Target, NifU-like protein: MSGLEDLYQELILDHSKRPHGKGLLGAGDDPHTAESHQRNPICGDDITLRARVSDDGERITEVSWEGSGCSISQASASMLTELVIGHSRAEAAELIDGFREALRSRGAIELDEDVYGDAAALTGVSRYVARVKCAMLGWVALEDALLRA

Starting minibinder: QEEYFPDGSYMIYDPEDRGFEVSENMSPENFEKAFSKLSKDLKEYKYAIHFKDDKIYVAAAKNGKPKFKTFDASQRDEMHDWIDEQ

Backbone model:
């Protein structure tokens, strides 16, 4: 009861209802676009995510995705999309590492809103072991896509 | 911690997630049997999720006392809420 309040903040619900970046974009032959498919083997949630980087390889210019999942996984992918466009690959990698650390912290680490924007609303997920991989799904997919882009 | 059945179905514990991987062919009866057996004598919270025939079969246990519930496949959020509250 009080525990689920952290999961269903209005911002999380808004992102799940109107997700940023949902709807795969781009043709498969763009050399600066990479795709990742990730699946949670416990509950079967999945995502396919495409990331495009700039022609010099330095900055993320597009992120789009499709997938099935709970409201937390959908909101997290939406927040990630909004957050990372315009960042460098190195900055995105640091964001992903910090997000993973916080979500695995069992409530010990809060996400800084100045750094994570709307994704800071996901801080409470770290207290729900069964939701951590839901929230991580899109972030793992982006990490994997950027290794190939 | 794992359980295998003669039909090739299985349930395998992942301690990092505190959840079980469940084979697609697991029957509802064997799902409950395997979960009850594997969660017995353990204090830690554990859970399992199994999609089959447009249903979601879920289990959670704390202090070795399992609870079971069934949802329609469209009720993914309700299913996760139930697990989180156990």
């Amino acid at each position: 009861m009080s525990g689920l309040e952290d999961l269903y903040q209005e911002l999380i619900l808004d992102h799940s209802k109107r997700p940023h970046g949902k709807g795969l974009l781009g043709a498969g032959d763009d050399p600066h676009t990479a795709e990742s498919h990730q699946r949670n083997p416990i509950c079967g949630d999945d995502i396919t995510l495409r990331a495009r980087v700039s022609d010099d390889g330095e900055r993320i210019t597009e992120v789009s995705w499709e997938g099935s999942g709970c409201s937390i996984s959908q909101a997290s992918a939406s927040m990630l999309t909004e957050l990372v466009i315009g960042h460098s690959r190195a900055e995105a990698a640091e964001l992903i590492d910090g997000f993973r650390e916080a979500l695995r912290s069992r409530g010990a680490i809060e996400l800084d809103e100045d750094v994570y924007g709307d994704a800071a609303a996901l801080t409470g997920v770290s207290r729900y072991v069964a939701r951590v991989k839901c929230a991580m799904l899109g972030w793992v997919a982006l990490e994997d896509a950027l290794l190939r882009a | 911690q794992e359980e295998y059945f003669p039909d090739g179905s299985y349930m395998i514990y992942d301690p990092e997630d505190r959840g079980f991987e469940v084979s697609e062919n697991m029957s509802p009866e064997n799902f409950e049997k395997a979960f009850s057996k594997l969660s017995k004598d353990l204090k830690e919270y554990k859970y399992a999720i199994h999609f089959k025939d447009d249903k979601i079969y879920v289990a959670a246990a704390k202090n070795g006392k399992p609870k079971f519930k069934t949802f329609d496949a469209s009720q993914r959020d309700e299913m996760h809420d139930w697990i989180d509250e156990q």

Every structure and outcome here is a prediction; nothing has been measured.

## Design 1

Problem: Is Y45L/E85L predicted to hurt binding?

Solution: No, it helps, and this becomes the parent for further changes. The binder's L85 meets target G3 and L4, where glutamate met only L4. Its L45 only grazes target V129, but its Y47 and I83 gain target V129 and A130, respectively. Better nonpolar packing may explain the gain, though neither change is isolated.

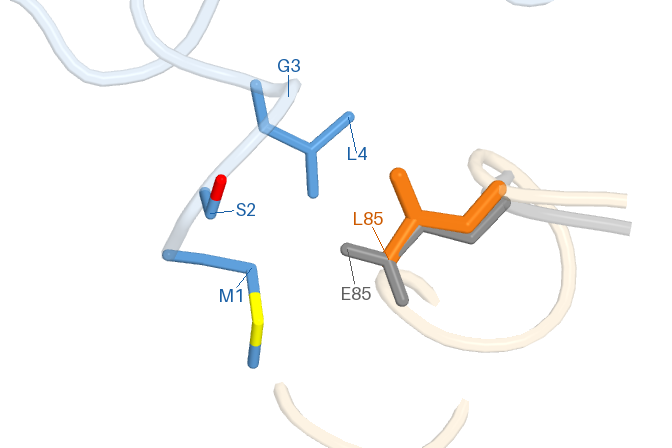
E85L, with the old side chain gray, the new one orange, and target G3 and L4 blue. These views use one predicted model apiece and draw its polar contacts as dashes; the discussion ignores those that don't recur across predictions.

## Design 2

Problem: Should we expect F20R/D81S to keep, gain or lose binding?

Solution: It likely loses a great deal, and cannot be placed reliably. The binder gives up D81's hydrogen bond to target Y8 and salt bridge to target R131. Its F20 hardly meets the target but might support the fold, so either change could be responsible.

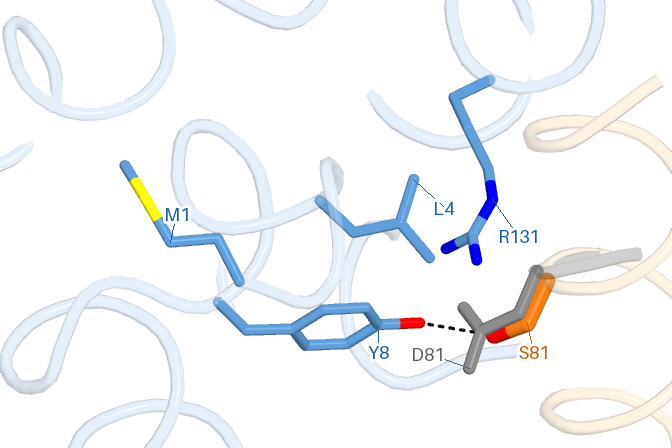
D81S with target L4, Y8 and R131.

## Design 3

Problem: Is D77E predicted to strengthen or weaken binding?

Solution: Neither, so the parent stays. The longer glutamate keeps the hydrogen bonds to target S71 and reaches target Y8 and R131, but leaves target C70. Extra polar contacts need not bring a net gain.

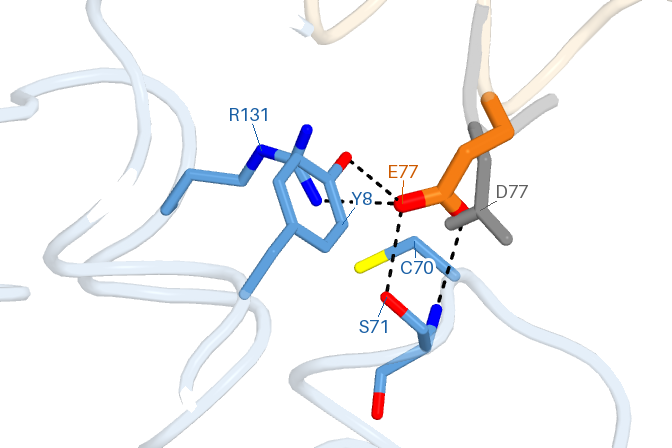
D77E with target Y8, C70, S71 and R131.

## Design 4

Problem: Is E44G modelled as a poorer binder than the parent?

Solution: No, an equivalent one, and it is set aside. The binder's loop loses a salt bridge to target R106, which appears dispensable.

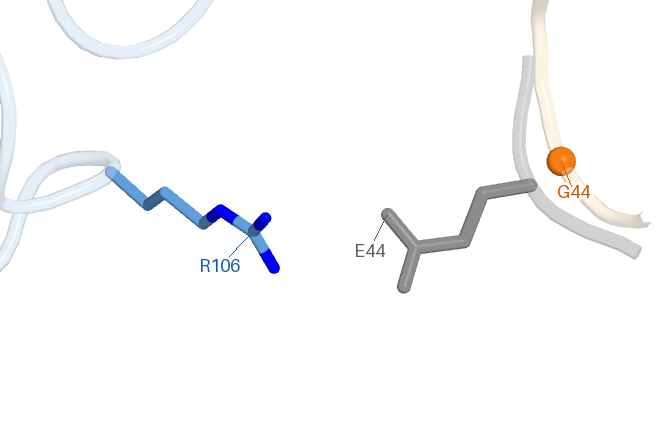
E44G with target R106.

## Design 5

Problem: Is predicted binding improved by D77E/H80F?

Solution: It appears so, and both changes carry forward. Histidine lay against target C70 and R131; phenylalanine also reaches target C43, A130 and C134, a largely nonpolar patch suited to its ring. Binder E77 again engages target Y8, S71 and R131. Since D77E alone made little difference, phenylalanine probably drives the gain, perhaps with glutamate's help.

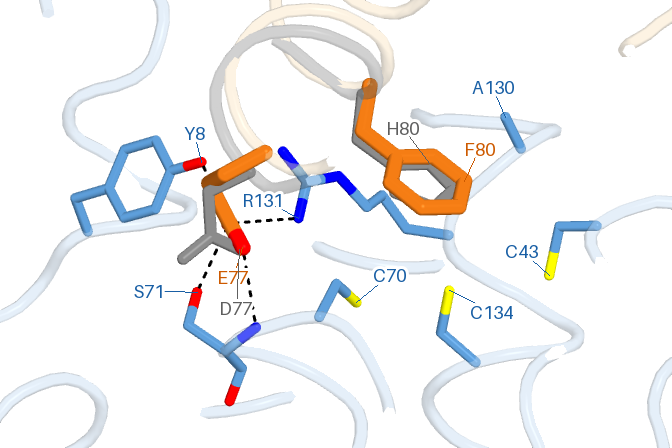
D77E/H80F with target Y8, C43, C70, S71, A130, R131 and C134.

## Design 6

Problem: Does I12V hurt computed binding?

Solution: No, it is essentially unchanged, and the parent stays. Neither side chain makes lasting contact with the target, and the strand seems to tolerate losing a methyl group.

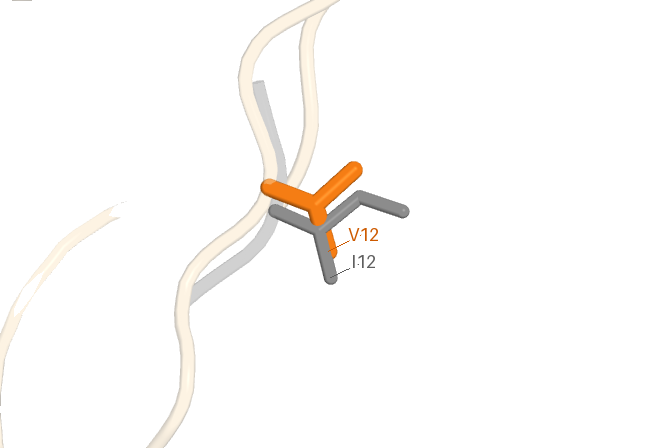
I12V, with no target residue close enough to draw.

## Design 7

Problem: Would you expect E21P to keep, gain or lose binding?

Solution: A large loss is likely, so E21 stays. Contact merely shifts from target P41 to I42, which explains little. Proline lacks a backbone amide hydrogen and may distort the binder's third strand.

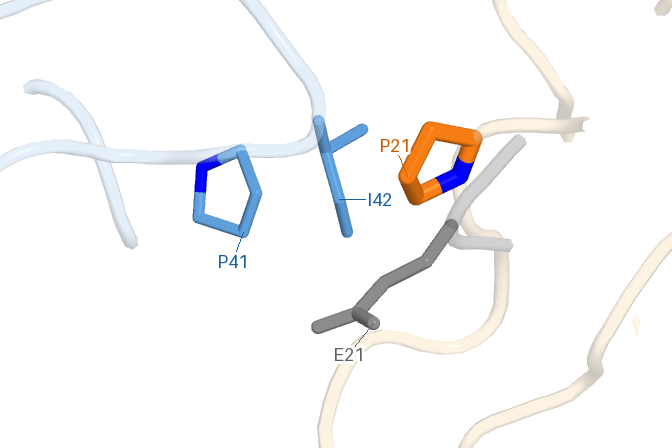
E21P with target P41 and I42.

## Design 8

Problem: Is I83A predicted to strengthen or weaken binding?

Solution: To weaken it greatly, so it is dropped. Isoleucine on the binder's second helix rests against target A130, which alanine scarcely reaches, and binder L45 loses target V129. The smaller side chain probably leaves a gap in the nonpolar packing.

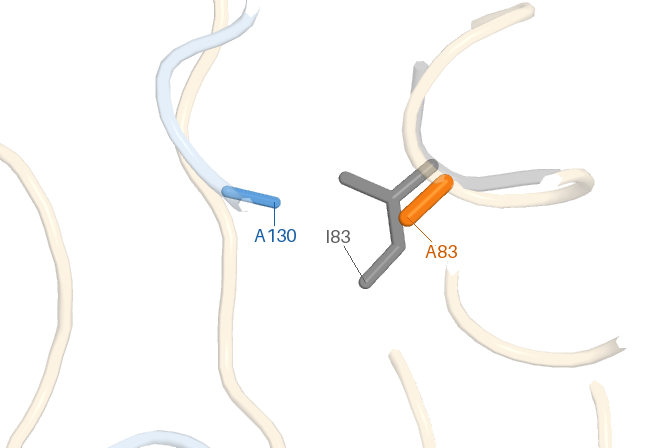
I83A with target A130.

## Design 9

Problem: Is E21S/I49K a poorer predicted binder than the parent?

Solution: Yes, far poorer, and it is discarded. Serine loses target P41, while lysine lies against target I42 and C43. A charge among those nonpolar neighbours is plausibly costly, though serine may contribute.

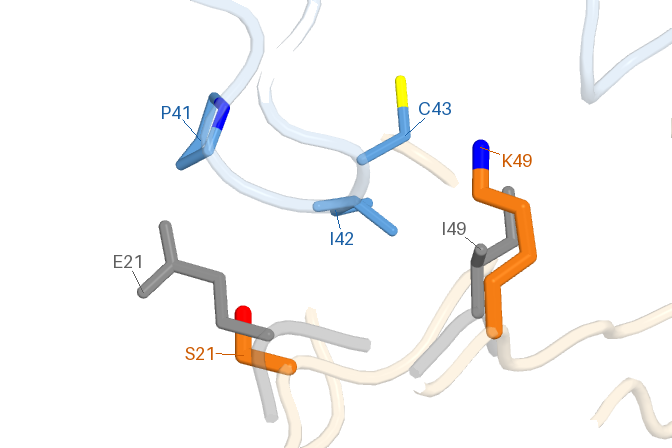
E21S/I49K with target P41, I42 and C43.

## Design 10

Problem: Is the binder improved by Y47I/E77T?

Solution: It appears not; predicted binding worsens sharply, with no dependable bound arrangement. In the parent, which stays, Y47 covers target I42, V129 and A130, and E77 links target Y8, S71 and R131. Both replacements may be too short for those jobs.

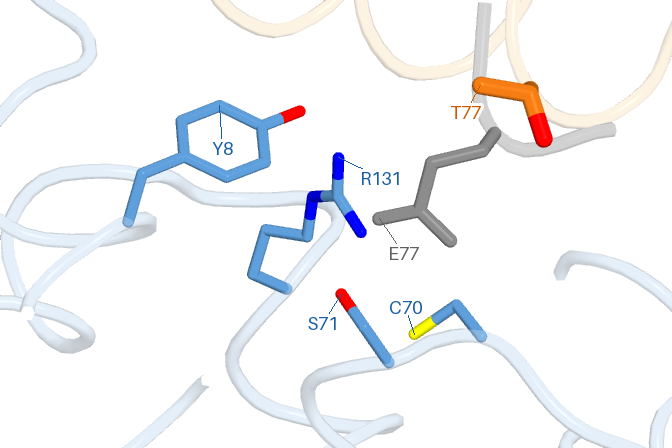
E77T with target Y8, S71 and R131.

## Design 11

Problem: Is L85Q expected to hurt binding?

Solution: No, binding is essentially unchanged; leucine stays. Glutamine loses target G3 but still leans on target L4, suggesting that this position need not be strictly hydrophobic.

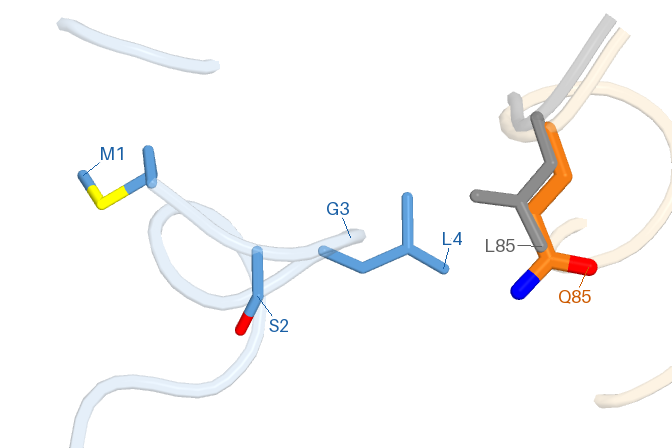
L85Q with target G3 and L4.

## Design 12

Problem: Can you say whether R18F/D84A is expected to keep, gain or lose binding?

Solution: It likely loses heavily, and is dropped. Phenylalanine removes a positive charge near target R106 and adds contact with target R104 and V132. Alanine, however, gives up target L4 and the salt bridge to target R131. That loss may dominate, but neither change is tested alone.

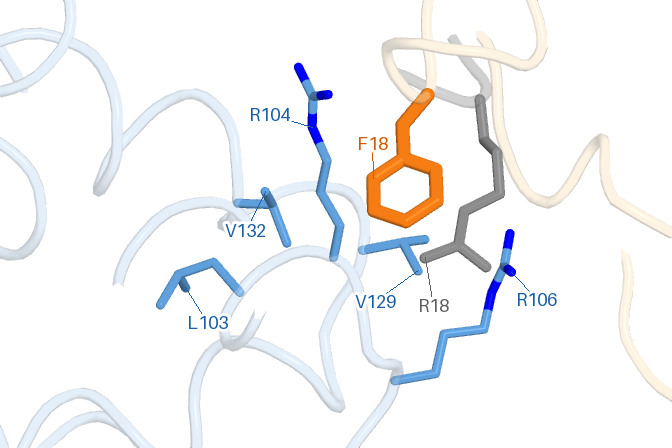
R18F with target R104, R106, V129 and V132.

## Design 13

Problem: Does R18W/G19Y strengthen or weaken predicted binding?

Solution: It weakens it greatly, so the parent stands. Tryptophan adds target V132 and tyrosine meets target P41, but binder E16 loses its salt bridge to target R104. Two bulky rings, one replacing glycine, may disturb the neighbouring loop.

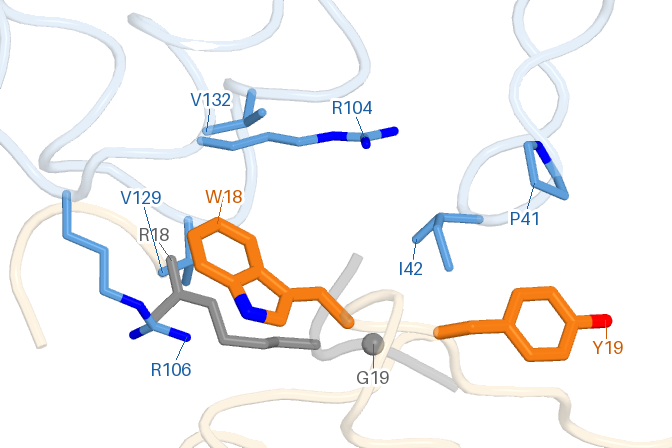
R18W/G19Y with target P41, R104, R106, V129 and V132.

## Design 14

Problem: Is I49M/E77D computed to bind more poorly than the parent?

Solution: Yes, and it is not kept. Methionine still touches target C43, while aspartate holds target S71 and R131 but loses the hydrogen bond to target Y8. The shorter acid or methionine's greater flexibility could account for the decline.

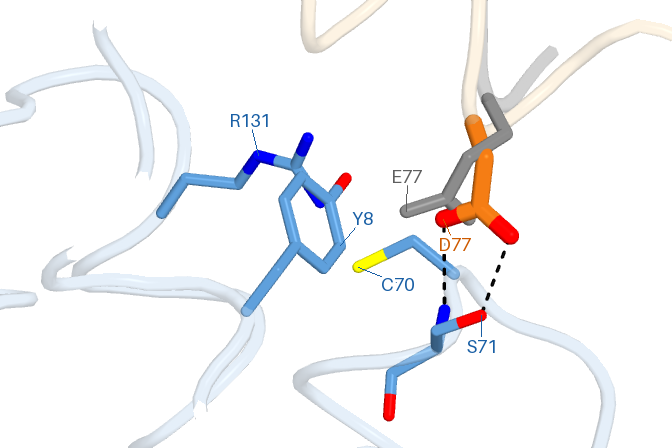
E77D with target Y8, C70, S71 and R131.

## Design 15

Problem: Does R76Q/E77D improve the binder?

Solution: It appears not; predicted binding falls steeply, the placement is uncertain, and the parent remains. Neutral glutamine cannot reproduce binder R76's salt bridge to target D45, which may compound the shortening of the adjacent acid.

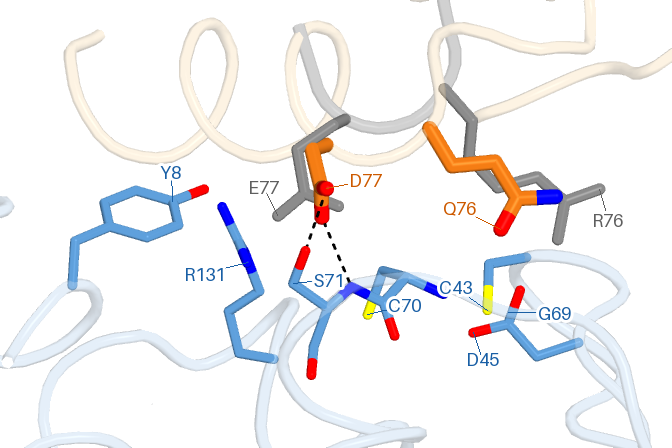
R76Q/E77D with target Y8, D45, S71 and R131.

## Design 16

Problem: Does I49N hurt modelled binding?

Solution: Yes, severely, so isoleucine stays. Both side chains touch target C43, so contact alone does not explain it. Together with the lysine and methionine designs, this suggests that the position prefers a branched hydrophobic residue, which also suits a strand.

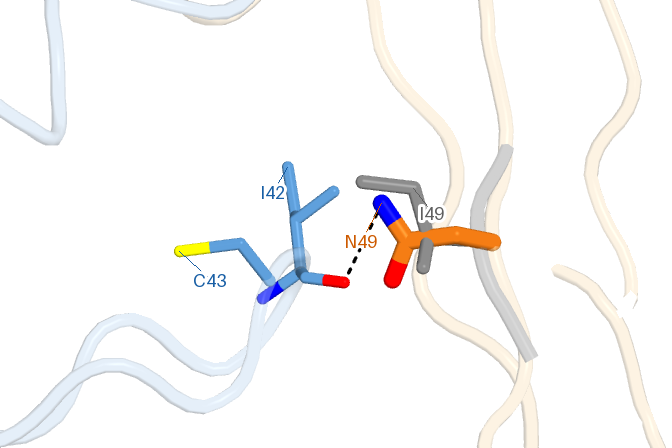
I49N with target I42 and C43.

## Design 17

Problem: Should D14N be expected to keep, gain or lose binding?

Solution: It likely gains, and becomes the parent. Neither residue contacts the target consistently, so the contacts offer no explanation. Removing a charge near the binder's E16 and D17 might settle their loop.

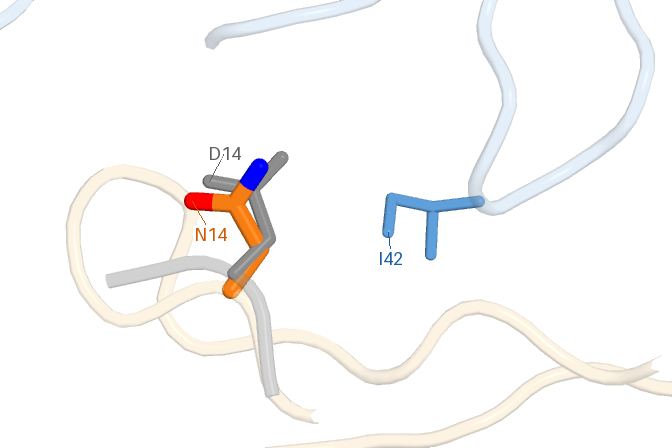
D14N with target I42.

## Design 18

Problem: Is F80D/D84Y predicted to strengthen or weaken binding?

Solution: To weaken it drastically, with no trustworthy complex, and it is discarded. Aspartate replaces the ring that fitted among the target's cysteines, while tyrosine cannot form a salt bridge to target R131. Either mismatch could be enough.

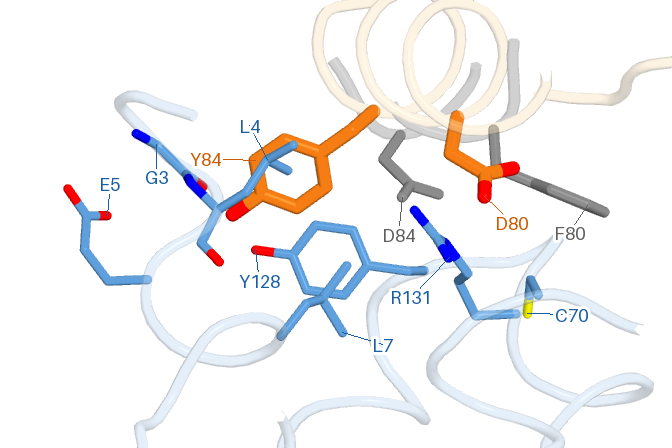
F80D/D84Y laid onto the earlier design's pose, with target L4, L7, C70, Y128 and R131.

## Design 19

Problem: Is E2K/D41E expected to be a poorer binder than the parent?

Solution: No, an equivalent one, so the parent stays. Neither position engages the target steadily before or after, which probably explains why even a charge reversal is tolerated.

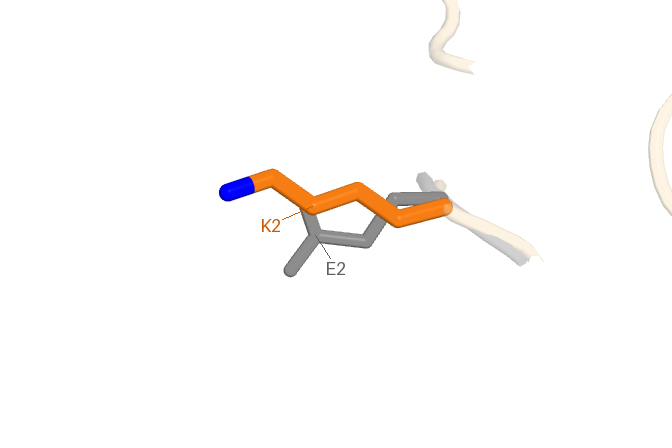
E2K, with no target residue near enough to show.

## What the target wants

The best design carries D14N/Y45L/D77E/H80F/E85L and is predicted to bind far better than the start, with a confidently modelled interface.

Final sequence: QEEYFPDGSYMIYNPEDRGFEVSENMSPENFEKAFSKLSKDLKELKYAIHFKDDKIYVAAAKNGKPKFKTFDASQREEMFDWIDLQ

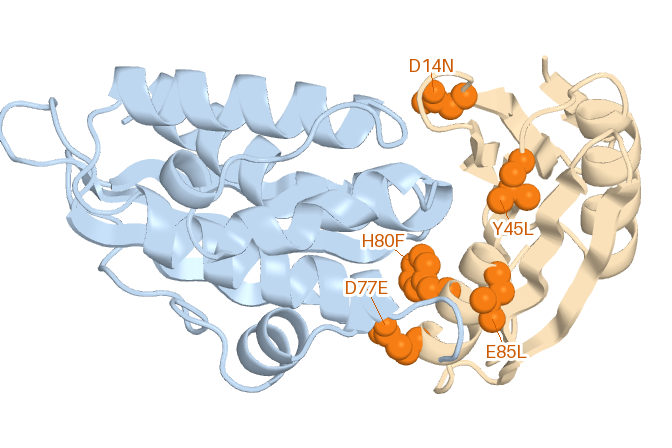
The final complex, with the target pale blue, the binder pale orange and side chains that differ from the start as orange spheres.

The predictions favor a second helix that combines nonpolar packing with matched charges. Binder position 80 suits an aromatic ring against target C43, C70, A130 and C134, and position 83 a hydrophobic side chain large enough to reach target A130. Acids at binder 77, 81 and 84 surround target R131, with E77 also hydrogen bonding to target Y8 and S71, while binder R76 pairs with target D45. The evidence for these charges comes mostly from paired changes.

On the binder's sheet, the predictions favor isoleucine at 49 against target C43 and, less certainly, tyrosine at 47 across target I42, V129 and A130. Asparagine is preferred to aspartate at 14, while positions 2, 12, 41, 44 and 85 tolerate some variation. The predictions argue against a polar residue at 49, a small one at 83 and proline at 21, and more tentatively against bulky rings at 18 and 19, a charge at 80, or removing the helix's salt bridges.